# Mutating a helical minibinder against a thermonuclease family protein

An arginine projects from a helix near the C-terminus of the target, a thermonuclease family protein from Sulfuritalea sp., and meets three acidic side chains of a 63-residue minibinder. Around it lies a mostly helical site with hydrophobic patches, two lysines and neighboring loops that carry aromatic residues. All structures and binding outcomes here are computed, not measured.

Target sequence: MIDVLSALRRCLPWLTLSALLATPAAGGDALQGKVVEVIRGDIIIVEDVARTRHTVRLAGIDAPDLKQAFGKESRQGLADLLLGRRIAVERRKQDNYGRIVGRVAVAPAGCATCPPTRDAALAQLEAGLAWWFRDERREQPLEEQGYYEYAEFDARTRRLGLWQDAAPVPPWQWRKRENKPYITLLVIHRASA

Starting binder: SESEEDARILISLIGEVLEDMKQNPGDEEKLAALTAELKLAIMLLKNNIEIMKQEAAEEALQQ

Predicted structure:
Amino acid sequence: MIDVLSALRRCLPWLTLSALLATPAAGGDALQGKVVEVIRGDIIIVEDVARTRHTVRLAGIDAPDLKQAFGKESRQGLADLLLGRRIAVERRKQDNYGRIVGRVAVAPAGCATCPPTRDAALAQLEAGLAWWFRDERREQPLEEQGYYEYAEFDARTRRLGLWQDAAPVPPWQWRKRENKPYITLLVIHRASA
Amino acid sequence: SESEEDARILISLIGEVLEDMKQNPGDEEKLAALTAELKLAIMLLKNNIEIMKQEAAEEALQQ
């Protein structure tokens, strides 16, 4: 039997719960800086006020490799959005390569004094320039998961960017295909030693 | 899976290279070559592990 009080709690107080759990935008763990380089459609270099450079990977997406179809377009799309701009990074983790993994936000176009509310990873998904990176799904807030899933689906349905290709290769499958010949060569090399 | 087999192969190759390094102390030229092989094998293994994680995540979503 479904408890009516439990059902009402789930439906009615979400606004008040959100307000109680909402964190101020002035969080102290954010990295702030200027984007000085865009490496890939999901990797940037940010220079902070101390002039220290940080490599940041955009959380929640996987962009095509530069040698892959749409790789240069994906990089250019992110550069158009971020290069030379001041941004805020909500840090989530550090990966095995020492890169900061985080949600990157920039002020909306035409409003330099606005808060940084434009999600860069979401913008890449909306333009069909990256894939939703499902490996990180459990590390994303549930609402963000929904936004990223919908943005990818919408871009695919509208055949935007990489979705113009009828059978686009995911970046992780591209990397598998690029790895396999080197594994084979290493096996052959070791067998002949 | 193919990715799992490749990981096992790479772990085995890393072990072989490490053993060869142990058997050639002081041979700077051979140790430099073995170091390059080790770096390649480790990089390929890291890449392969990330591919395996993504494949598992995709399978979980298709249920």

That arginine is target Arg190, and its partners are Glu16 and Asp20 on binder helix 1 and Glu37 on helix 2. Helix 2 continues past target Tyr182, Lys176 and Trp172 toward Arg134.

## Trial 1: E55L

E55L, on helix 2, greatly reduces predicted binding. Binder Glu55 forms a salt bridge with target Lys176, which leucine cannot do, and the variant has no reliable placement on the target. The charge pair probably helps hold this helix in position.

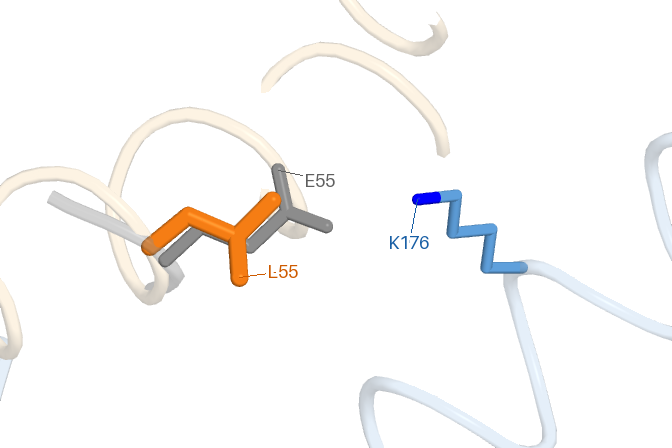
E55L beside target Lys176, overlaid on the earlier pose, with the old side chain gray, the new one orange and target residues blue. Throughout, dashed lines are the polar contacts of just the one model drawn; a bond that most other predictions lack is treated as absent in the text.

## Trial 2: D6R and K46M

Together, D6R on helix 1 and K46M on helix 2 are computed to be highly unfavorable. Binder Asp6 rests against target Ile183 and pairs with Lys180, while binder Lys46 only grazes target Asn96 and Tyr97. The variant cannot be docked with confidence. Repulsion between the new arginine and Lys180 is a plausible cause, but neither mutation is tested alone.

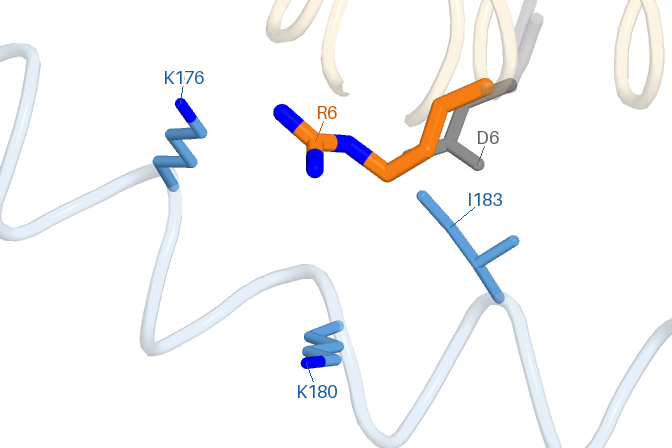
D6R with target Lys176, Lys180 and Ile183.

## Trial 3: E37H

With E37H, the modelled interface deteriorates sharply. Binder Glu37 lies against target His189, hydrogen-bonds to it and forms a salt bridge with Arg190. Histidine leaves the binding mode uncertain. It can make hydrogen bonds but has no negative charge, which suggests that the carboxylate matters.

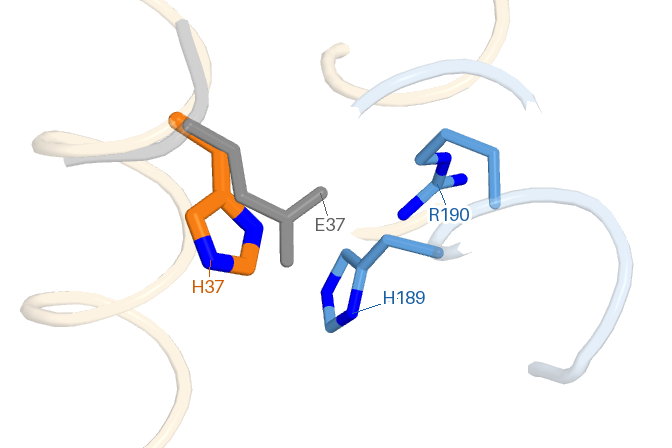
E37H with target His189 and Arg190, overlaid on the earlier pose.

## Trial 4: Q54V

Q54V, on helix 2, improves predicted binding. Binder Gln54 contacts target Phe133 and Trp172 and hydrogen-bonds to the backbone of Asp135. Valine gives up that bond but keeps both aromatic contacts, and binder Glu50 now settles against target Tyr97. A compact nonpolar side chain seems to suit these rings better than an amide. This variant becomes the best design so far.

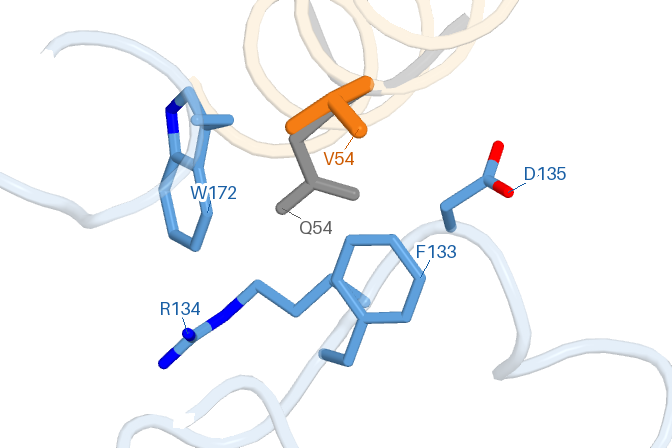
Q54V among target Phe133, Arg134, Asp135 and Trp172.

## Trial 5: E2S and K53L

Combining E2S and K53L reduces predicted binding. At the start of helix 1, binder Glu2 forms salt bridges with target Lys176 and Lys180, whereas serine finds no lasting partner. Binder residue 53 only brushes target Asp135 as either lysine or leucine. Among other shifts, binder Glu50 loses its packing against target Tyr97. The missing salt bridges are a likely cause, though the two mutations are not separated.

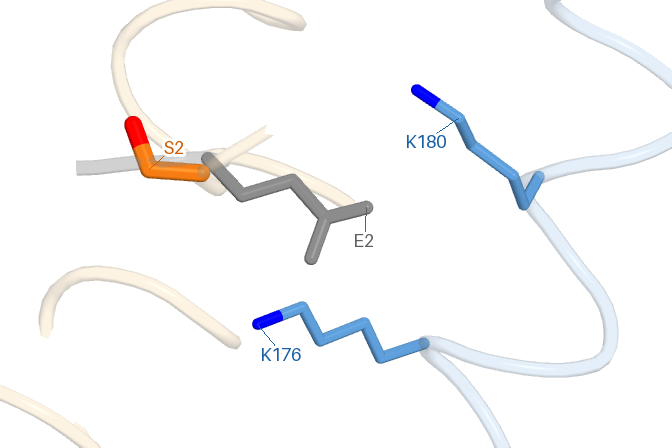
E2S with target Lys176 and Lys180.

## Trial 6: E55R

E55R is computed to be strongly unfavorable. It replaces the acidic partner of target Lys176 with another positive charge, and no dependable complex emerges. Since neutral leucine also fares badly here, losing the salt bridge may be enough to explain both results.

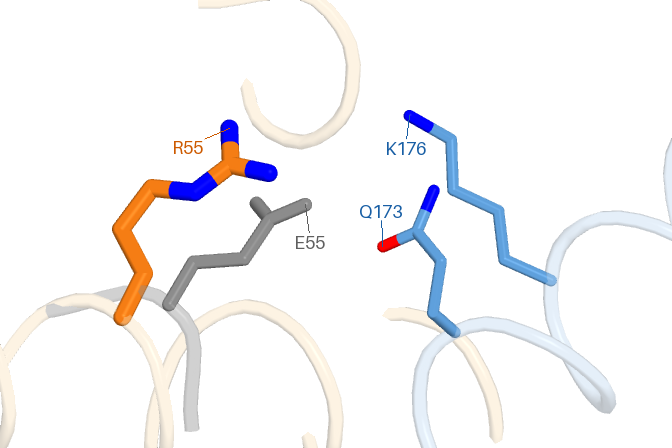
E55R near target Gln173 and Lys176.

## Trial 7: N48Q

After N48Q, predicted binding is essentially unchanged. Binder Asn48 hardly reaches target Asn179, while glutamine, one methylene longer, hydrogen-bonds to it. Binder Glu58 also gains a hydrogen bond to target Trp172. Such bonds may do little more than replace bonds to water. The mutation is not kept.

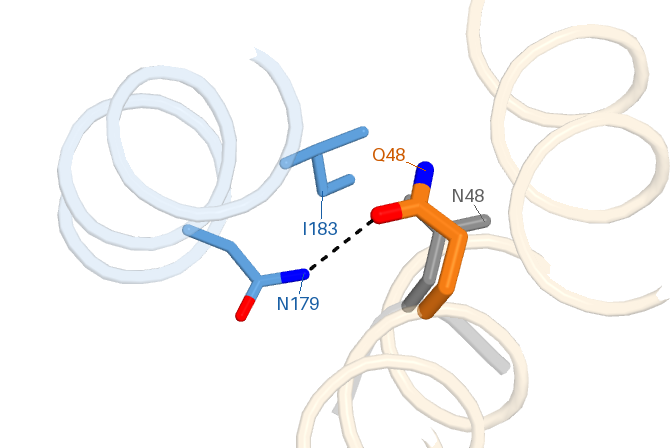
N48Q with target Asn179 and Ile183.

## Trial 8: A57D and L61E

When A57D and L61E are made near the end of helix 2, the modelled interface deteriorates. Binder Ala57 sits against target Asp135, so aspartate brings two negative charges together. Binder Leu61 lies along target Arg134 and Arg137, and glutamate exchanges that packing for salt bridges to both. Repulsion, lost packing or both may outweigh the new charge pairs.

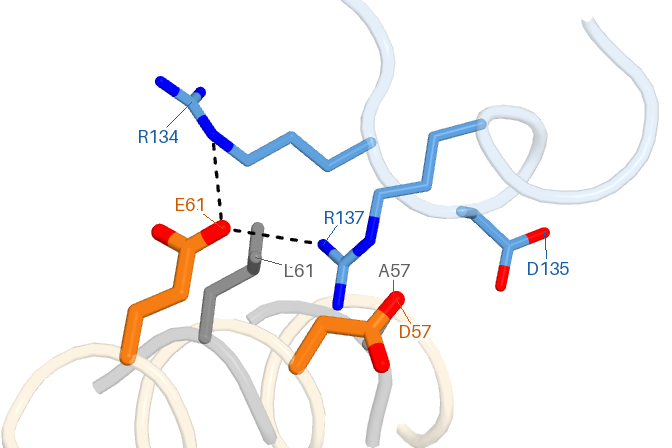
A57D and L61E with target Arg134, Asp135 and Arg137.

## Trial 9: E37V

E37V reduces predicted binding severely. Valine can supply neither the hydrogen bond to target His189 nor the salt bridge to Arg190, and the binder's position becomes uncertain. Taken with histidine, this points to a need for glutamate's acidic group.

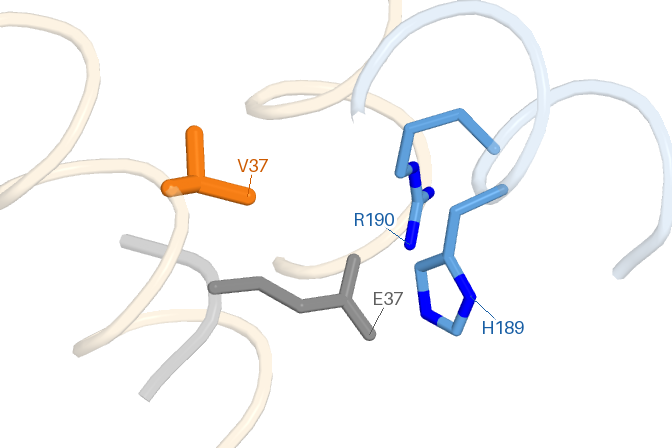
E37V with target His189 and Arg190, overlaid on the earlier pose.

## Trial 10: I51S

I51S, on helix 2, makes the modelled interface deteriorate greatly. Binder Ile51 leans on target Lys176, whose long aliphatic chain offers a nonpolar surface. Serine instead hydrogen-bonds to the backbone of target Trp172, and binder Glu50 loses its hydrogen bond to target Asn96 and its packing against Tyr97. The new bond apparently cannot make up for these losses.

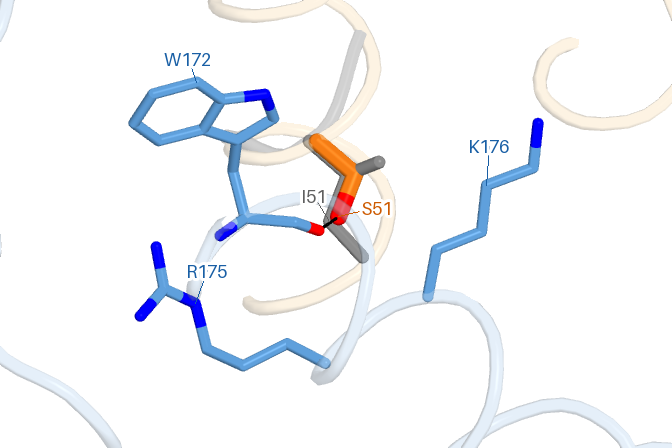
I51S with target Trp172, Arg175 and Lys176.

## Trial 11: E16Q

E16Q leaves predicted binding about the same. The salt bridge from binder Glu16 to target Arg190 dwindles to a glancing contact with glutamine. This bridge appears dispensable, perhaps because binder Asp20 and Glu37 already pair with the arginine. The best design so far still carries only Q54V.

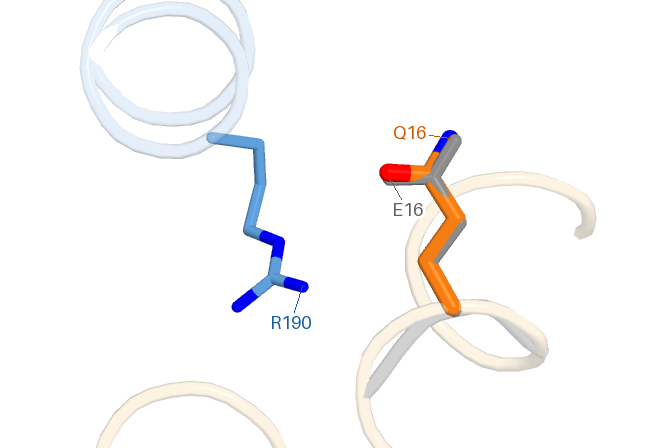
E16Q beside target Arg190, with the old binder overlaid on the new pose.

## Trial 12: D20Y

D20Y is computed to be very unfavorable. A bulky neutral ring replaces the aspartate that pairs with target Arg190, and the prediction no longer settles on a trustworthy arrangement. The arginine's partners may be unequal in importance, although lost charge and added bulk cannot be told apart here.

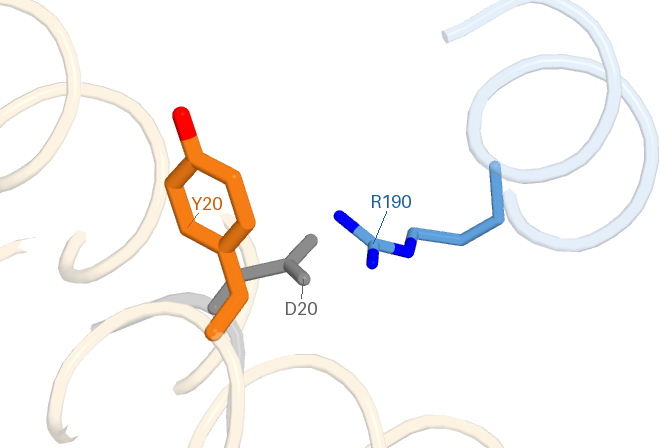
D20Y beside target Arg190, overlaid on the earlier pose.

## Trial 13: L13A

With L13A on helix 1, predicted binding is drastically reduced. Binder Leu13 fits against target Leu186, Val187 and Arg190, whereas the alanine variant has no well-defined docking position. A methyl group is presumably too short to fill this hydrophobic space.

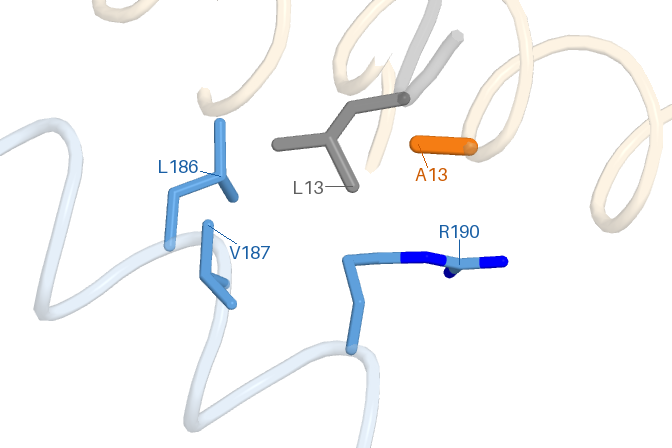
L13A with target Leu186, Val187 and Arg190, overlaid on the earlier pose.

## Trial 14: L44V

With L44V on helix 2, the modelled interface improves. Valine retains leucine's backbone hydrogen bond to target Asn179 and its contacts with Tyr182 and Ile183, and adds Leu186. Binder Ala41 also reaches Leu186, while binder Glu16 trades its salt bridge with target Arg190 for packing. The shorter side chain may let the helices sit closer. L44V joins Q54V in the best design so far.

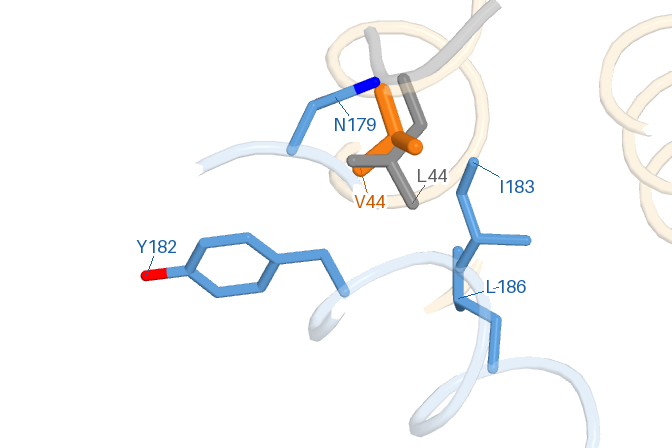
L44V among target Asn179, Tyr182, Ile183 and Leu186.

## Trial 15: V44Y

V44Y greatly reduces predicted binding. Tyrosine touches the same target residues as valine, but binder residues 44 and 47 both lose their hydrogen bonds to target Asn179, and binder Ala41 parts from target Leu186. Contacts gained farther along helix 2 do not compensate. The large ring probably wedges the helices apart.

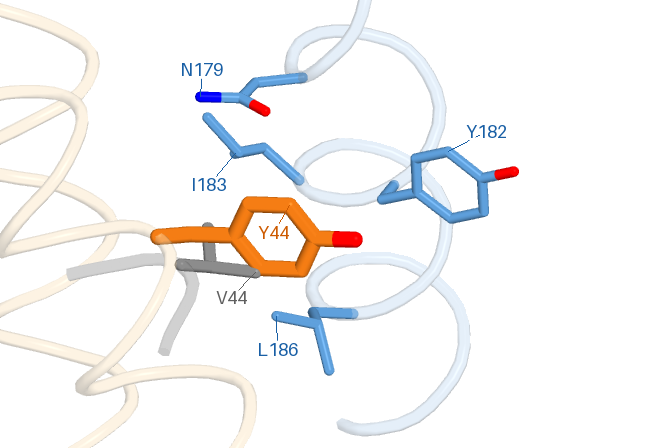
V44Y among target Asn179, Tyr182, Ile183 and Leu186.

## Trial 16: E50L

E50L is computed to be unfavorable. Binder Glu50 lies against the target loop residues Asn96 and Tyr97 and hydrogen-bonds to Asn96. Leucine only skims them, and binder Asn47 loses its packing against target Asn179. This loop seems to prefer a polar partner.

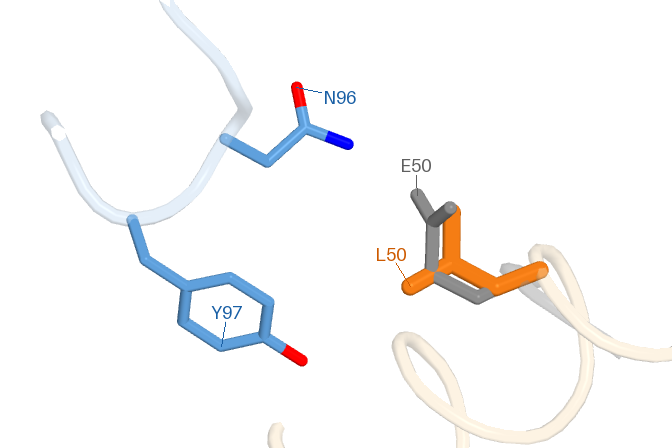
E50L with target Asn96 and Tyr97.

## Trial 17: V44L and K46M

Pairing V44L with K46M reduces predicted binding. Methionine rests on target Asn96 and Tyr97, which lysine scarcely reaches, but binder residues 40, 41 and 44 all lose their packing against target Leu186. Trial 14 suggests that restoring leucine could account for the decline, and the effect of K46M alone remains unknown.

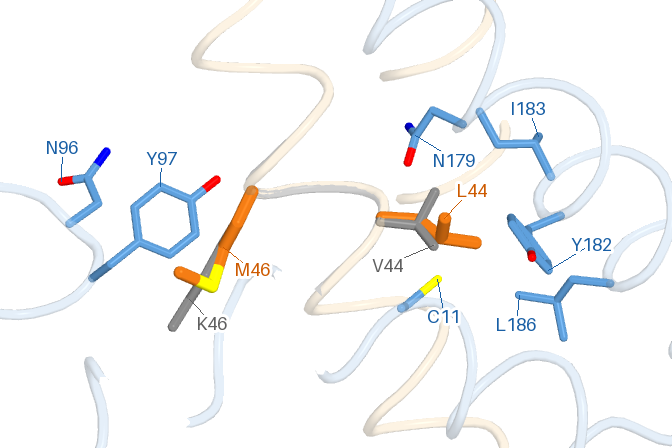
V44L and K46M with target residues including Asn96, Tyr97, Tyr182 and Leu186, with the old binder overlaid on the new pose.

## Trial 18: K53Y and L61Y

Together, K53Y and L61Y are computed to be favorable. Binder Tyr53, like lysine before it, has only marginal contact with target Asp135. Binder Tyr61 keeps leucine's contacts with target Arg134 and Arg137, reaches Trp132 and hydrogen-bonds to Glu149. Binder Glu58 also gains a salt bridge with target Arg134, and binder Lys46 meets target Tyr97. Aromatic rings pack well against arginine, so Tyr61 is the likelier contributor, but no variant isolates it. Both mutations are kept.

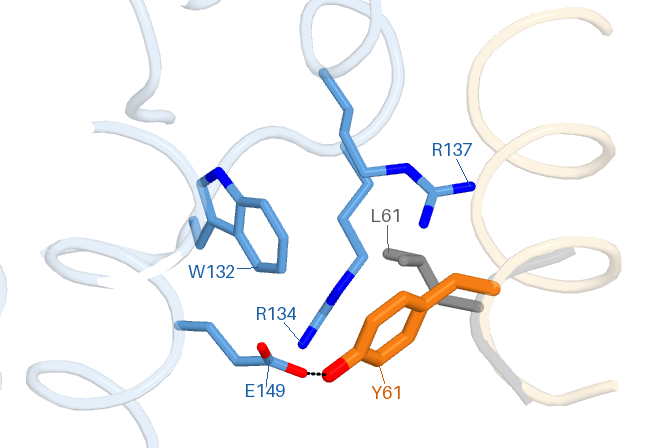
L61Y with target Trp132, Arg134, Arg137 and Glu149, with the old binder overlaid on the new pose.

## The resulting design

The best design overall carries L44V, K53Y, Q54V and L61Y, all on helix 2. Its predicted binding is greatly improved over the start, and its interface is modelled with confidence.

Final binder: SESEEDARILISLIGEVLEDMKQNPGDEEKLAALTAELKLAIMVLKNNIEIMYVEAAEEAYQQ

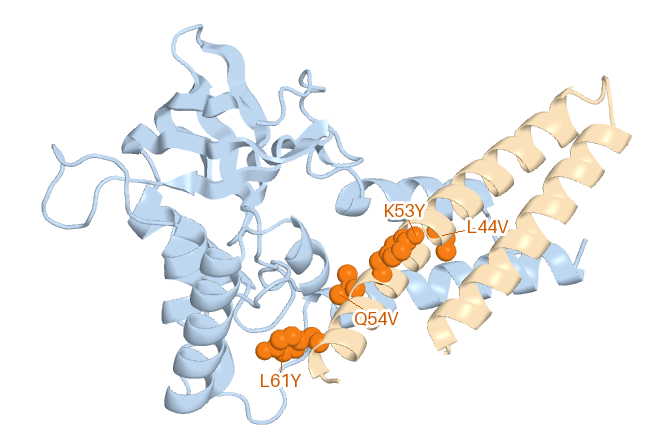
The final complex, with the target pale blue, the binder pale orange and the side chains changed from the start as orange spheres.

## What this target wants from a binder

The predictions favor acidic side chains facing the basic residues of the target's C-terminal helical region: binder Asp20 and Glu37 at Arg190, and binder Glu55 at Lys176. Paired mutations suggest the same for binder Glu2 and Asp6 near target Lys180, whereas binder position 16 tolerates a neutral amide.

They also favor nonpolar side chains sized to fit. Binder Leu13 and Ile51 appear to need their bulk, while compact valine is preferred at position 44, against target Tyr182, Ile183 and Leu186, and at position 54, against target Phe133 and Trp172. Toward the loops, the favored choices are a hydrogen-bonding glutamate at binder position 50 and, tested alongside Tyr53, a tyrosine at 61 beside target Arg134 and Arg137.

The modelled results argue against removing the main salt bridges, placing like charges together, trimming binder positions 13 or 51, or putting a large ring at position 44.